The starting design is a 75-residue minibinder that rests its second and third helices, and the loop between them, against an archaeal nucleotidyltransferase domain-containing protein. All structures and binding effects described here are computed, and none is measured.

Target sequence: MDKREKIVQELRTFRKRMNKHYPIAELIFFGSIARGEFREDSDIDLIIVSEKFKGMNFIKRAARAYDYWVLDYPVDFLCYTPEEFEKRKRRIGLVAQALEEGMAV

Starting binder: RAERIRSLPPDKQEEVKEQFQEFAQRVLGLEPSDDEGDVSAERLYFQLMEVARKKGPRAEKRAIRFVDDLLDAAQ

Co-folded model of the target and the binder:
């Protein structure tokens, strides 16, 4: 199993763990690692969409996602409500890029 | 540090919250959302430190130094 496939399997486990408390509507793995362009210092890039993020500032959202992160990789979380995600899909930016080149987990 | 934040005047507490958000974006690599939430500067400090600790010892050291410098300047 190659490194990217192994990461995807670990991300599925992360989704299941987090989903118990923060139901995840979408989990999107993107960025250089998802494209197969590894560097030693590359971060895993993740979009996490959950209704439970409503009313939370972006720092708190990341803190809560980290509660479920056990992978031995650096990660960058992009945490949105479904409403925020739908808005960002329609404009130029990281979400549109992630949907174009990333993969749903 | 939490006590120093609580002791700041309200306008300084809002300035500190803005600085925490800037640090989170620029140093911790977080992306802002549309929803700010209604959060105290003290609570935001604890949330910032939770993220910094999880990112690793280097990020934690940077966050501690940033907060100390910010609070020294706010006095």

The binder's helix 2 and loop cover the target's hydrophobic Phe58 and Ile59, and the loop continues toward target Glu84 and Arg88. Helix 3 lies along the target helix bearing Lys60, Ala63 and Tyr66. Each mutant is made from and compared with the incumbent, the best design so far. Mutations always refer to the binder.

## Mutant 1: position 50

In helix 3, p.Glu50Val replaces a glutamate that touches target Ala63 and pairs with Arg64, close to the like-charged Asp67. The change is predicted to weaken binding. Valine keeps only the Ala63 contact, so the likely cost is leaving this position with no polar partner.

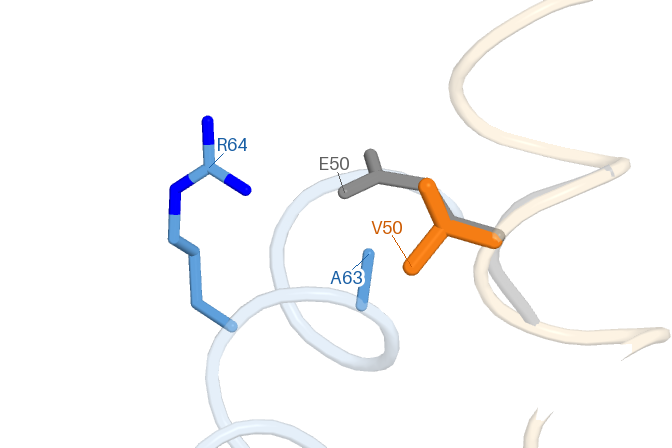
The p.Glu50Val site, with the old side chain gray, the new one orange, and target Ala63 and Arg64 blue. The close-ups each come from a single predicted structure, whose polar contacts are dashed; only those that persist from model to model count as bonds in the text.

## Mutant 2: positions 37 and 55

The pair p.Gly37Ala/p.Lys55Ser alters a loop glycine that grazes target Gly55, and a lysine that hydrogen-bonds to the target's Val75 backbone and forms a salt bridge with Asp76. It is predicted to be severely damaging, and the binder cannot be placed reliably. Lost loop flexibility or lost lysine contacts could each be responsible.

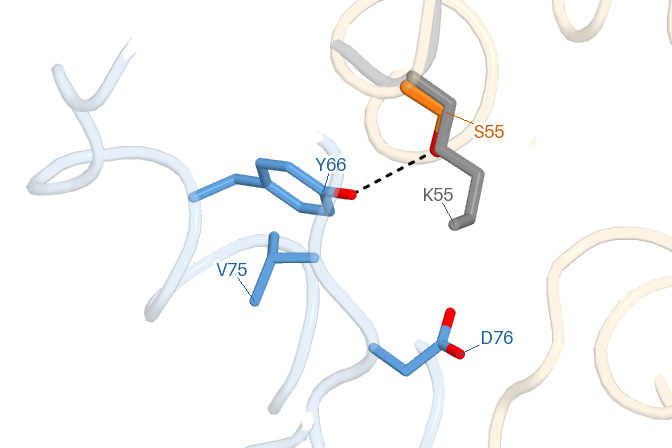
The p.Lys55Ser site beside target Tyr66, Val75 and Asp76.

## Mutant 3: position 55

Here p.Lys55Thr changes only the lysine that reaches target Val75 and Asp76. Predicted binding weakens. Threonine merely brushes target Tyr66, suggesting that this position needs lysine's length and positive charge.

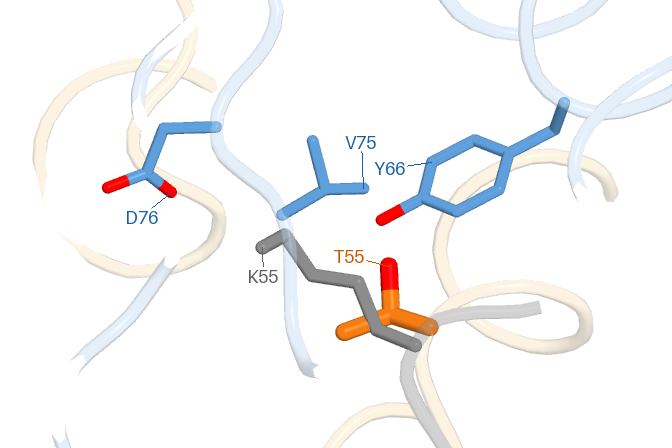
Target Tyr66, Val75 and Asp76 around p.Lys55Thr.

## Mutant 4: positions 24 and 47

With p.Ala24Leu/p.Gln47Arg, the binder exchanges an alanine lying against target Phe58 and Ile59, and a glutamine that hydrogen-bonds to target Asn57 and touches Lys60. This is predicted to weaken binding greatly, and no dependable pose emerges. Leucine may crowd a tight space, or arginine may be repelled by Lys60; the effects are not separated.

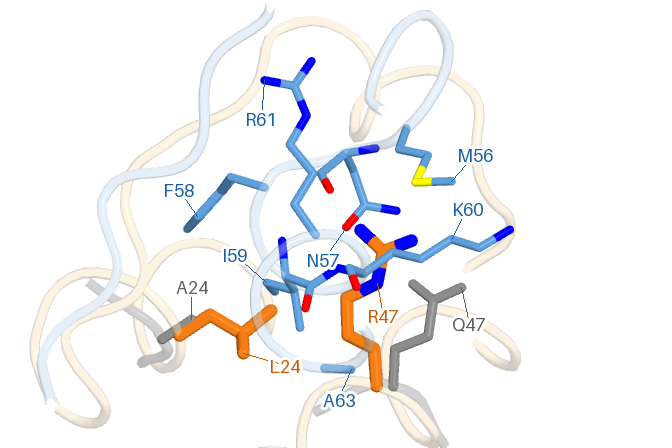
The p.Ala24Leu/p.Gln47Arg mutant overlaid on the incumbent's pose, near target Asn57, Phe58, Ile59 and Lys60.

## Mutant 5: positions 47 and 51

Next, p.Gln47Tyr/p.Val51Ala changes the same glutamine along with a valine nestled against target Ala62, Ala63 and Tyr66. The combination is predicted to be damaging. Tyrosine lies on target Ile59, Lys60 and Ala63 without the Asn57 hydrogen bond, while alanine retains only Tyr66. Either loss might outweigh the added packing.

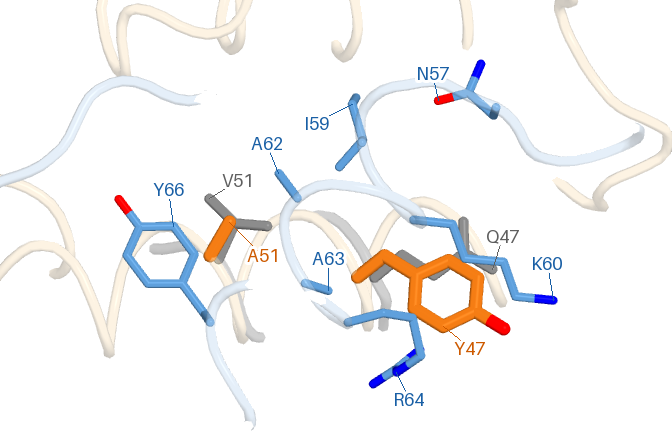
The p.Gln47Tyr/p.Val51Ala sites with target Asn57, Lys60, Ala63 and Tyr66.

## Mutant 6: positions 32 and 54

In p.Pro32Asn/p.Lys54Leu, the original proline touches target Phe58 and hydrogen-bonds through its backbone to Arg88, and the lysine leans on target Tyr66. Binding is predicted to weaken. The new residues preserve these contacts, and binder Glu31 even gains packing on target Tyr80 and a salt bridge to Arg88. The contacts do not explain the result.

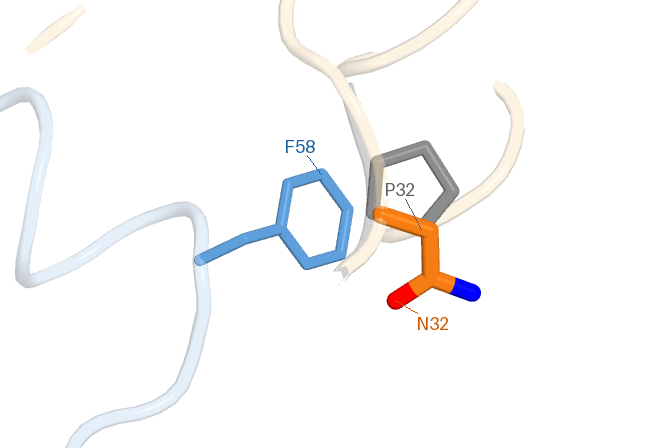
The p.Pro32Asn site of the double mutant, beside target Phe58.

## Mutant 7: position 32

Now p.Pro32Asn alone replaces the proline by target Phe58 and Arg88. It too is predicted to be damaging, with the same contacts kept and gained. This mutation therefore carries a cost without p.Lys54Leu, perhaps because proline's ring holds the loop in a suitable shape.

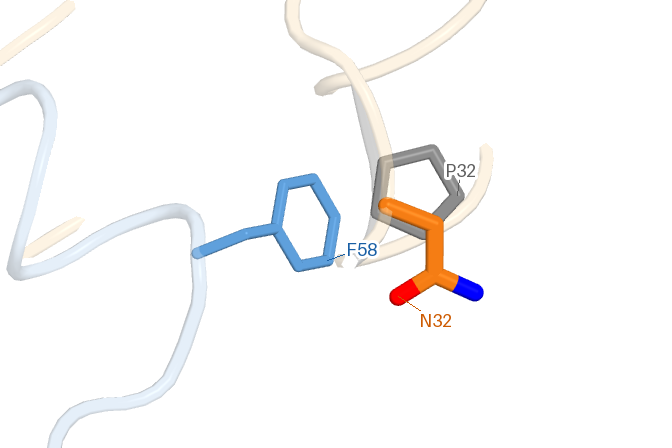
The single mutation p.Pro32Asn beside target Phe58.

## Mutant 8: positions 30 and 31

The loop mutations p.Leu30Gln/p.Glu31Gln replace a leucine on target Phe58, Ile59 and Ala62, and a glutamate on target Leu78 and Leu94. They are predicted to weaken binding sharply, leaving the pose uncertain. A polar amide on the hydrophobic patch is a plausible cause, though losing the glutamate may contribute.

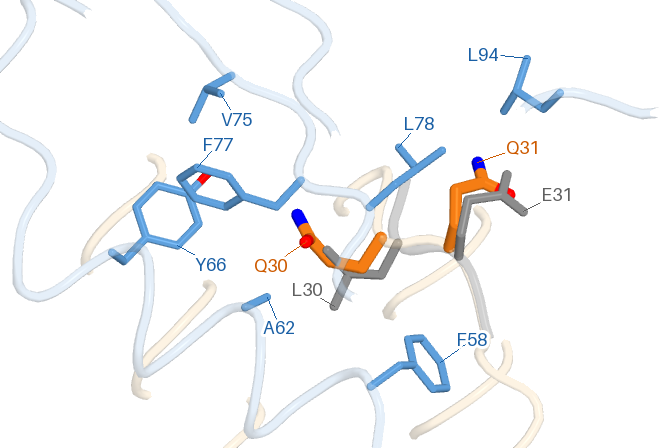
The p.Leu30Gln/p.Glu31Gln sites with target Phe58, Ala62, Leu78 and Leu94.

## Mutant 9: position 30

An aromatic ring replaces that leucine on target Phe58, Ile59 and Ala62 in p.Leu30Phe. The swap is predicted to be highly damaging and yields no trustworthy pose. Hydrophobicity alone seems insufficient: the site probably requires leucine's size and shape.

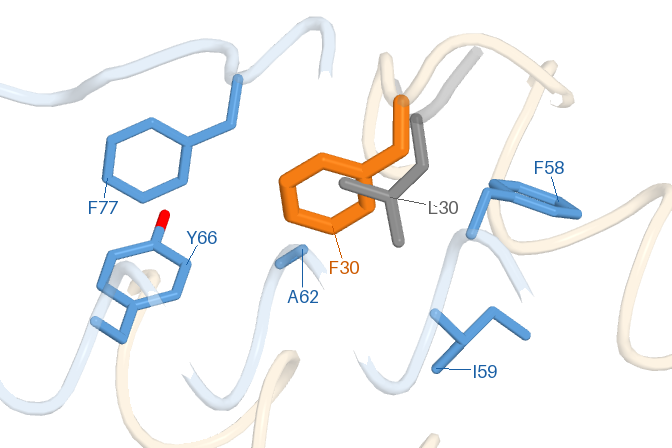
Target Phe58, Ile59 and Ala62 around p.Leu30Phe.

## Mutant 10: positions 34 and 35

The pair p.Asp34Tyr/p.Asp35Gln removes aspartates whose backbones hydrogen-bond to target Glu84. The first also pairs with target Arg88, and the second bonds to the target's Gly55 backbone. Predicted binding is much weaker, with no reliable placement. Disruption of this polar network is a likely reason, but neither mutation is isolated.

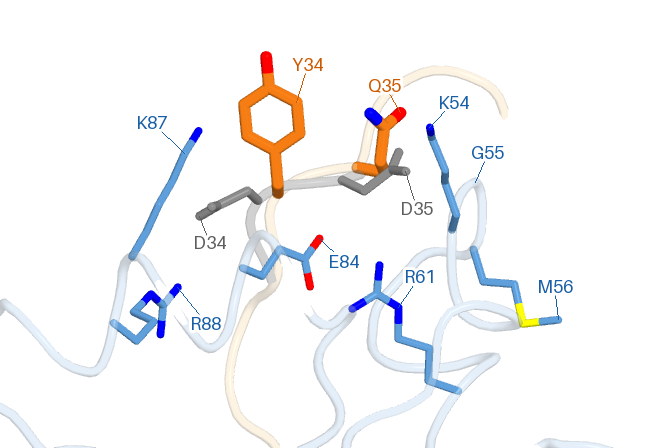
The p.Asp34Tyr/p.Asp35Gln sites with target Gly55, Glu84 and Arg88.

## Mutant 11: position 21

In helix 2, p.Gln21Phe replaces a glutamine resting on target Phe58. It is predicted to strengthen binding, and the mutant becomes the incumbent. The ring spreads across target Asn57, Phe58 and Ile59; meanwhile binder Leu48 reaches Ile59 and binder Gln25 leaves Phe58. Fuller burial of the hydrophobic patch probably explains the gain.

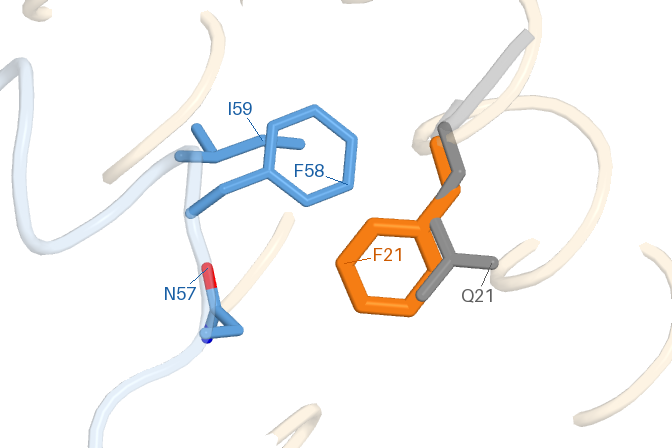
Target Asn57, Phe58 and Ile59 around p.Gln21Phe.

## Mutant 12: position 50

With p.Glu50Tyr, the glutamate by target Ala63, Arg64 and Asp67 becomes aromatic. This is predicted to be advantageous and is carried forward. Tyrosine keeps Ala63, gives up the Arg64 salt bridge and hydrogen-bonds to Asp67. Valine also removed the negative charge near Asp67, so the difference likely lies in tyrosine's reach and hydroxyl group.

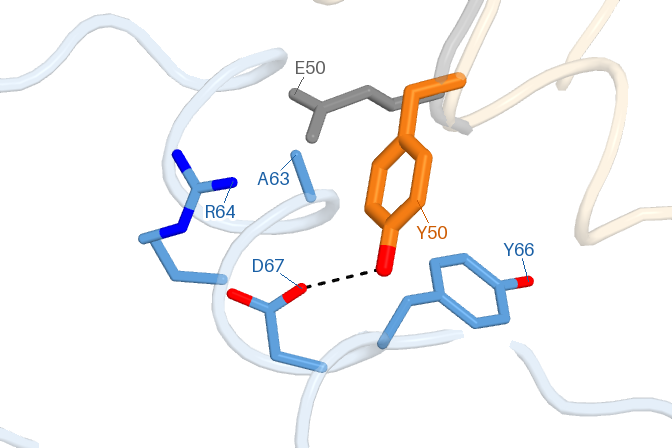
The p.Glu50Tyr site with target Ala63, Arg64, Tyr66 and Asp67.

## Mutant 13: position 21

The mutation p.Phe21Gly takes away the ring covering target Asn57, Phe58 and Ile59. It is predicted to weaken binding. Glycine scarcely reaches the patch, presumably leaving it exposed, and may also loosen the helix.

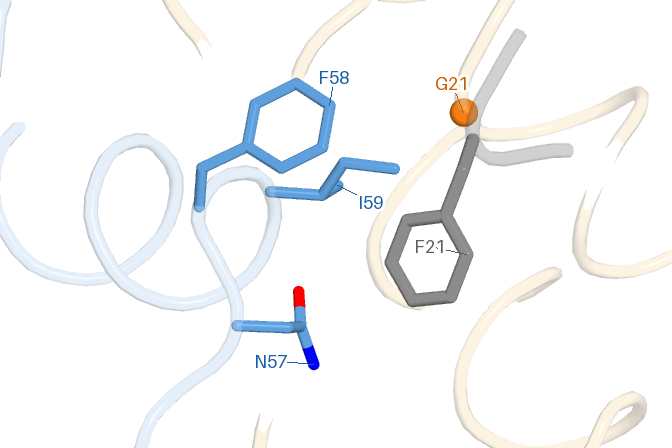
The p.Phe21Gly site beside target Asn57, Phe58 and Ile59.

## Mutant 14: position 44

In helix 3, p.Leu44Ala shortens a leucine that touches target Ile59. The predicted damage is large. Alanine makes no consistent target contact and the binder shifts, suggesting that leucine helps to seat it or support its fold.

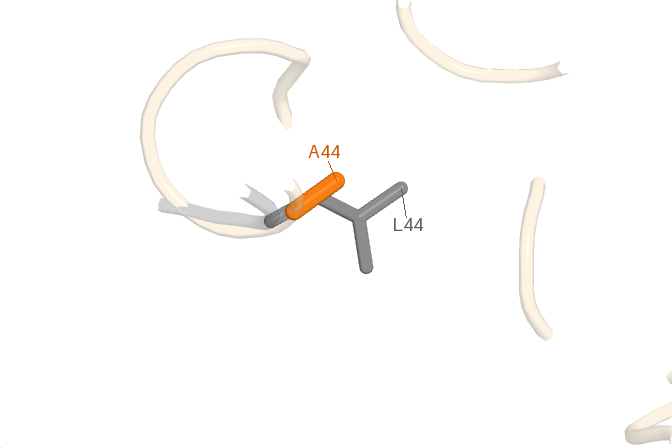
The p.Leu44Ala site, with the incumbent overlaid on the mutant's pose.

## Mutant 15: position 21

Here p.Phe21Leu puts an aliphatic side chain in place of the ring on target Asn57, Phe58 and Ile59. Weaker binding is predicted. Leucine holds Phe58 and Ile59 but misses Asn57, so the ring's broader surface appears to matter.

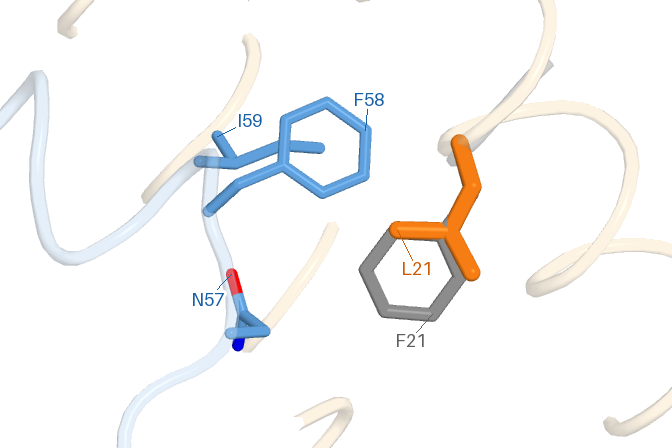
Target Asn57, Phe58 and Ile59 around p.Phe21Leu.

## Mutant 16: position 33

In the loop, p.Ser33Thr adds a methyl group to a serine that only skims the target around Phe58, Arg61 and Glu84. Binding is predicted to strengthen, making this the incumbent. Threonine settles against Arg61 and Glu84, while binder Asp34 loses its contacts with Glu84. Better filling of the space, or less repulsion between those acids, could account for the gain.

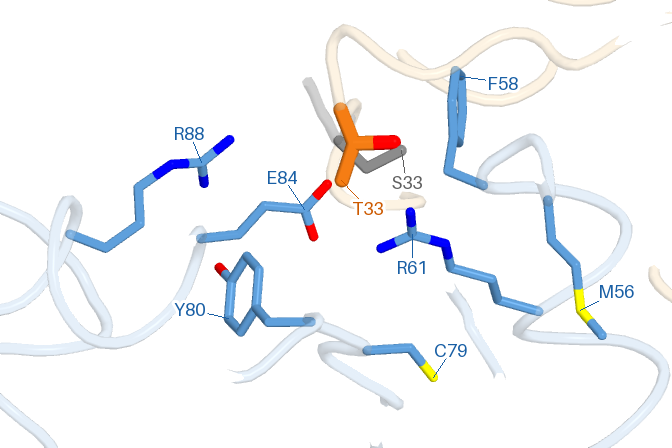
The p.Ser33Thr site with target Phe58, Arg61, Tyr80 and Glu84.

## Mutant 17: positions 30 and 50

The pair p.Leu30Phe/p.Tyr50Ser changes the leucine on target Phe58, Ile59 and Ala62, and the tyrosine contacting target Ala63 and Asp67. It is predicted to weaken binding drastically, and no pose is convincing. Since p.Leu30Phe does this alone in the starting design, serine's share is unknown.

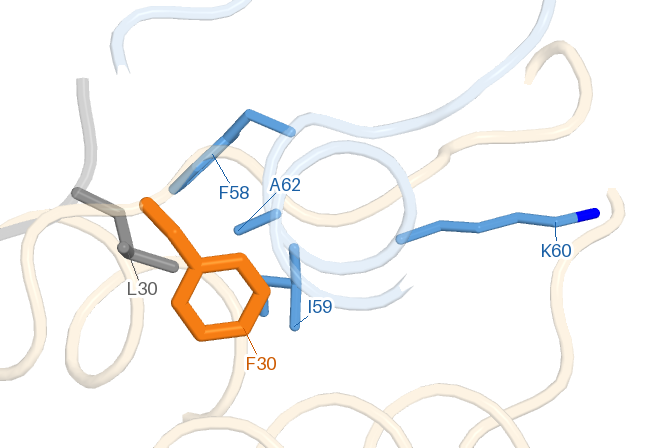
The p.Leu30Phe site overlaid on the incumbent's pose, near target Phe58, Ile59, Lys60 and Ala62.

## Mutant 18: position 33

With p.Thr33Asp, an acid replaces the threonine against target Arg61 and Glu84. This is predicted to be very damaging. Aspartate gains a salt bridge to Arg61 and a hydrogen bond to the target's Phe58 backbone, but sits near the negative Glu84. Repulsion and the cost of stripping water from a charge may outweigh the new bonds.

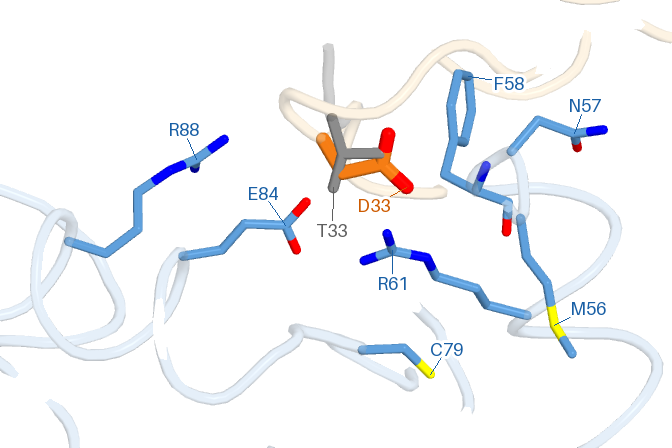
Target Phe58, Arg61 and Glu84 around p.Thr33Asp.

## Mutant 19: positions 39 and 74

In p.Val39Asp/p.Ala74Leu, the original loop valine lightly touches target Asn57, and the helix 4 alanine has no lasting target contact. The pair is predicted to be advantageous, and both mutations are kept. Aspartate forms a salt bridge with target Lys60, the new leucine still lacks a steady partner, and binder Leu44 leaves target Ile59. The salt bridge is the likelier cause, though neither mutation is tested alone.

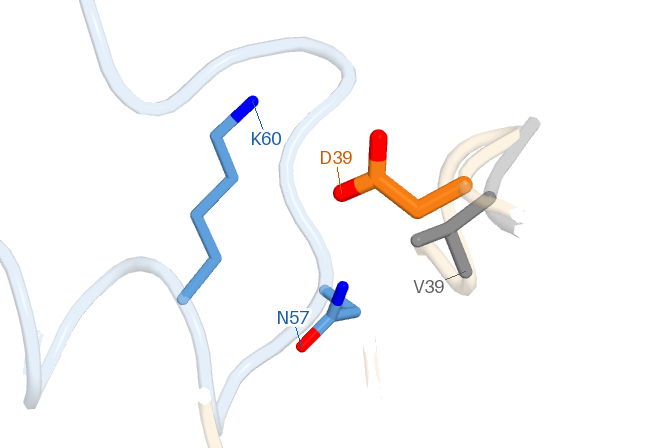
The p.Val39Asp site beside target Asn57 and Lys60.

## The best design and what the target favors

The overall best carries p.Gln21Phe/p.Ser33Thr/p.Val39Asp/p.Glu50Tyr/p.Ala74Leu. It is predicted to bind far better than the starting design, with a confidently modelled interface.

Final binder: RAERIRSLPPDKQEEVKEQFFEFAQRVLGLEPTDDEGDDSAERLYFQLMYVARKKGPRAEKRAIRFVDDLLDALQ

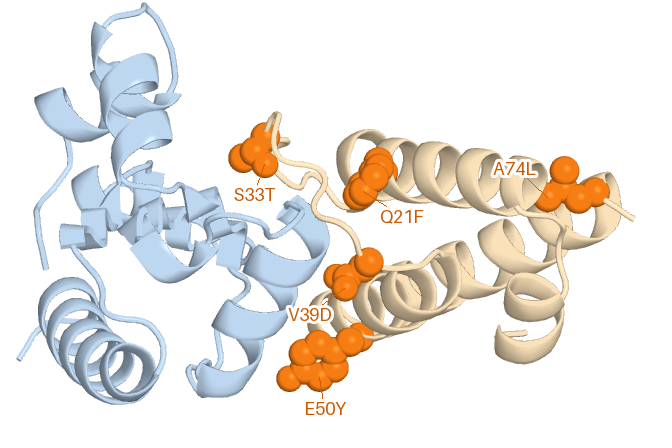
The final complex, with the target pale blue, the binder pale orange and side chains that differ from the start as orange spheres.

The predictions favor a closely fitted hydrophobic cover for target Phe58 and Ile59: phenylalanine at binder position 21, leucine at 30 and probably a small residue at 24. Leucine is also preferred to alanine at 44, although its direct contact is absent from the final design.

In the binder's loop, they favor proline at 32 and a compact, neutral threonine at 33. Aspartates at 34, 35 and 39, the last facing target Lys60, are supported only by paired mutations. In helix 3, they favor tyrosine at 50 for target Asp67 and lysine at 55 for target Val75 and Asp76, with less direct support for glutamine at 47 and valine at 51.

The changes to avoid, on these predictions, are a larger ring or possibly a polar group at 30, smaller side chains at 21, 44 or 55, and a negative charge at 33 beside target Glu84, even when it adds a salt bridge.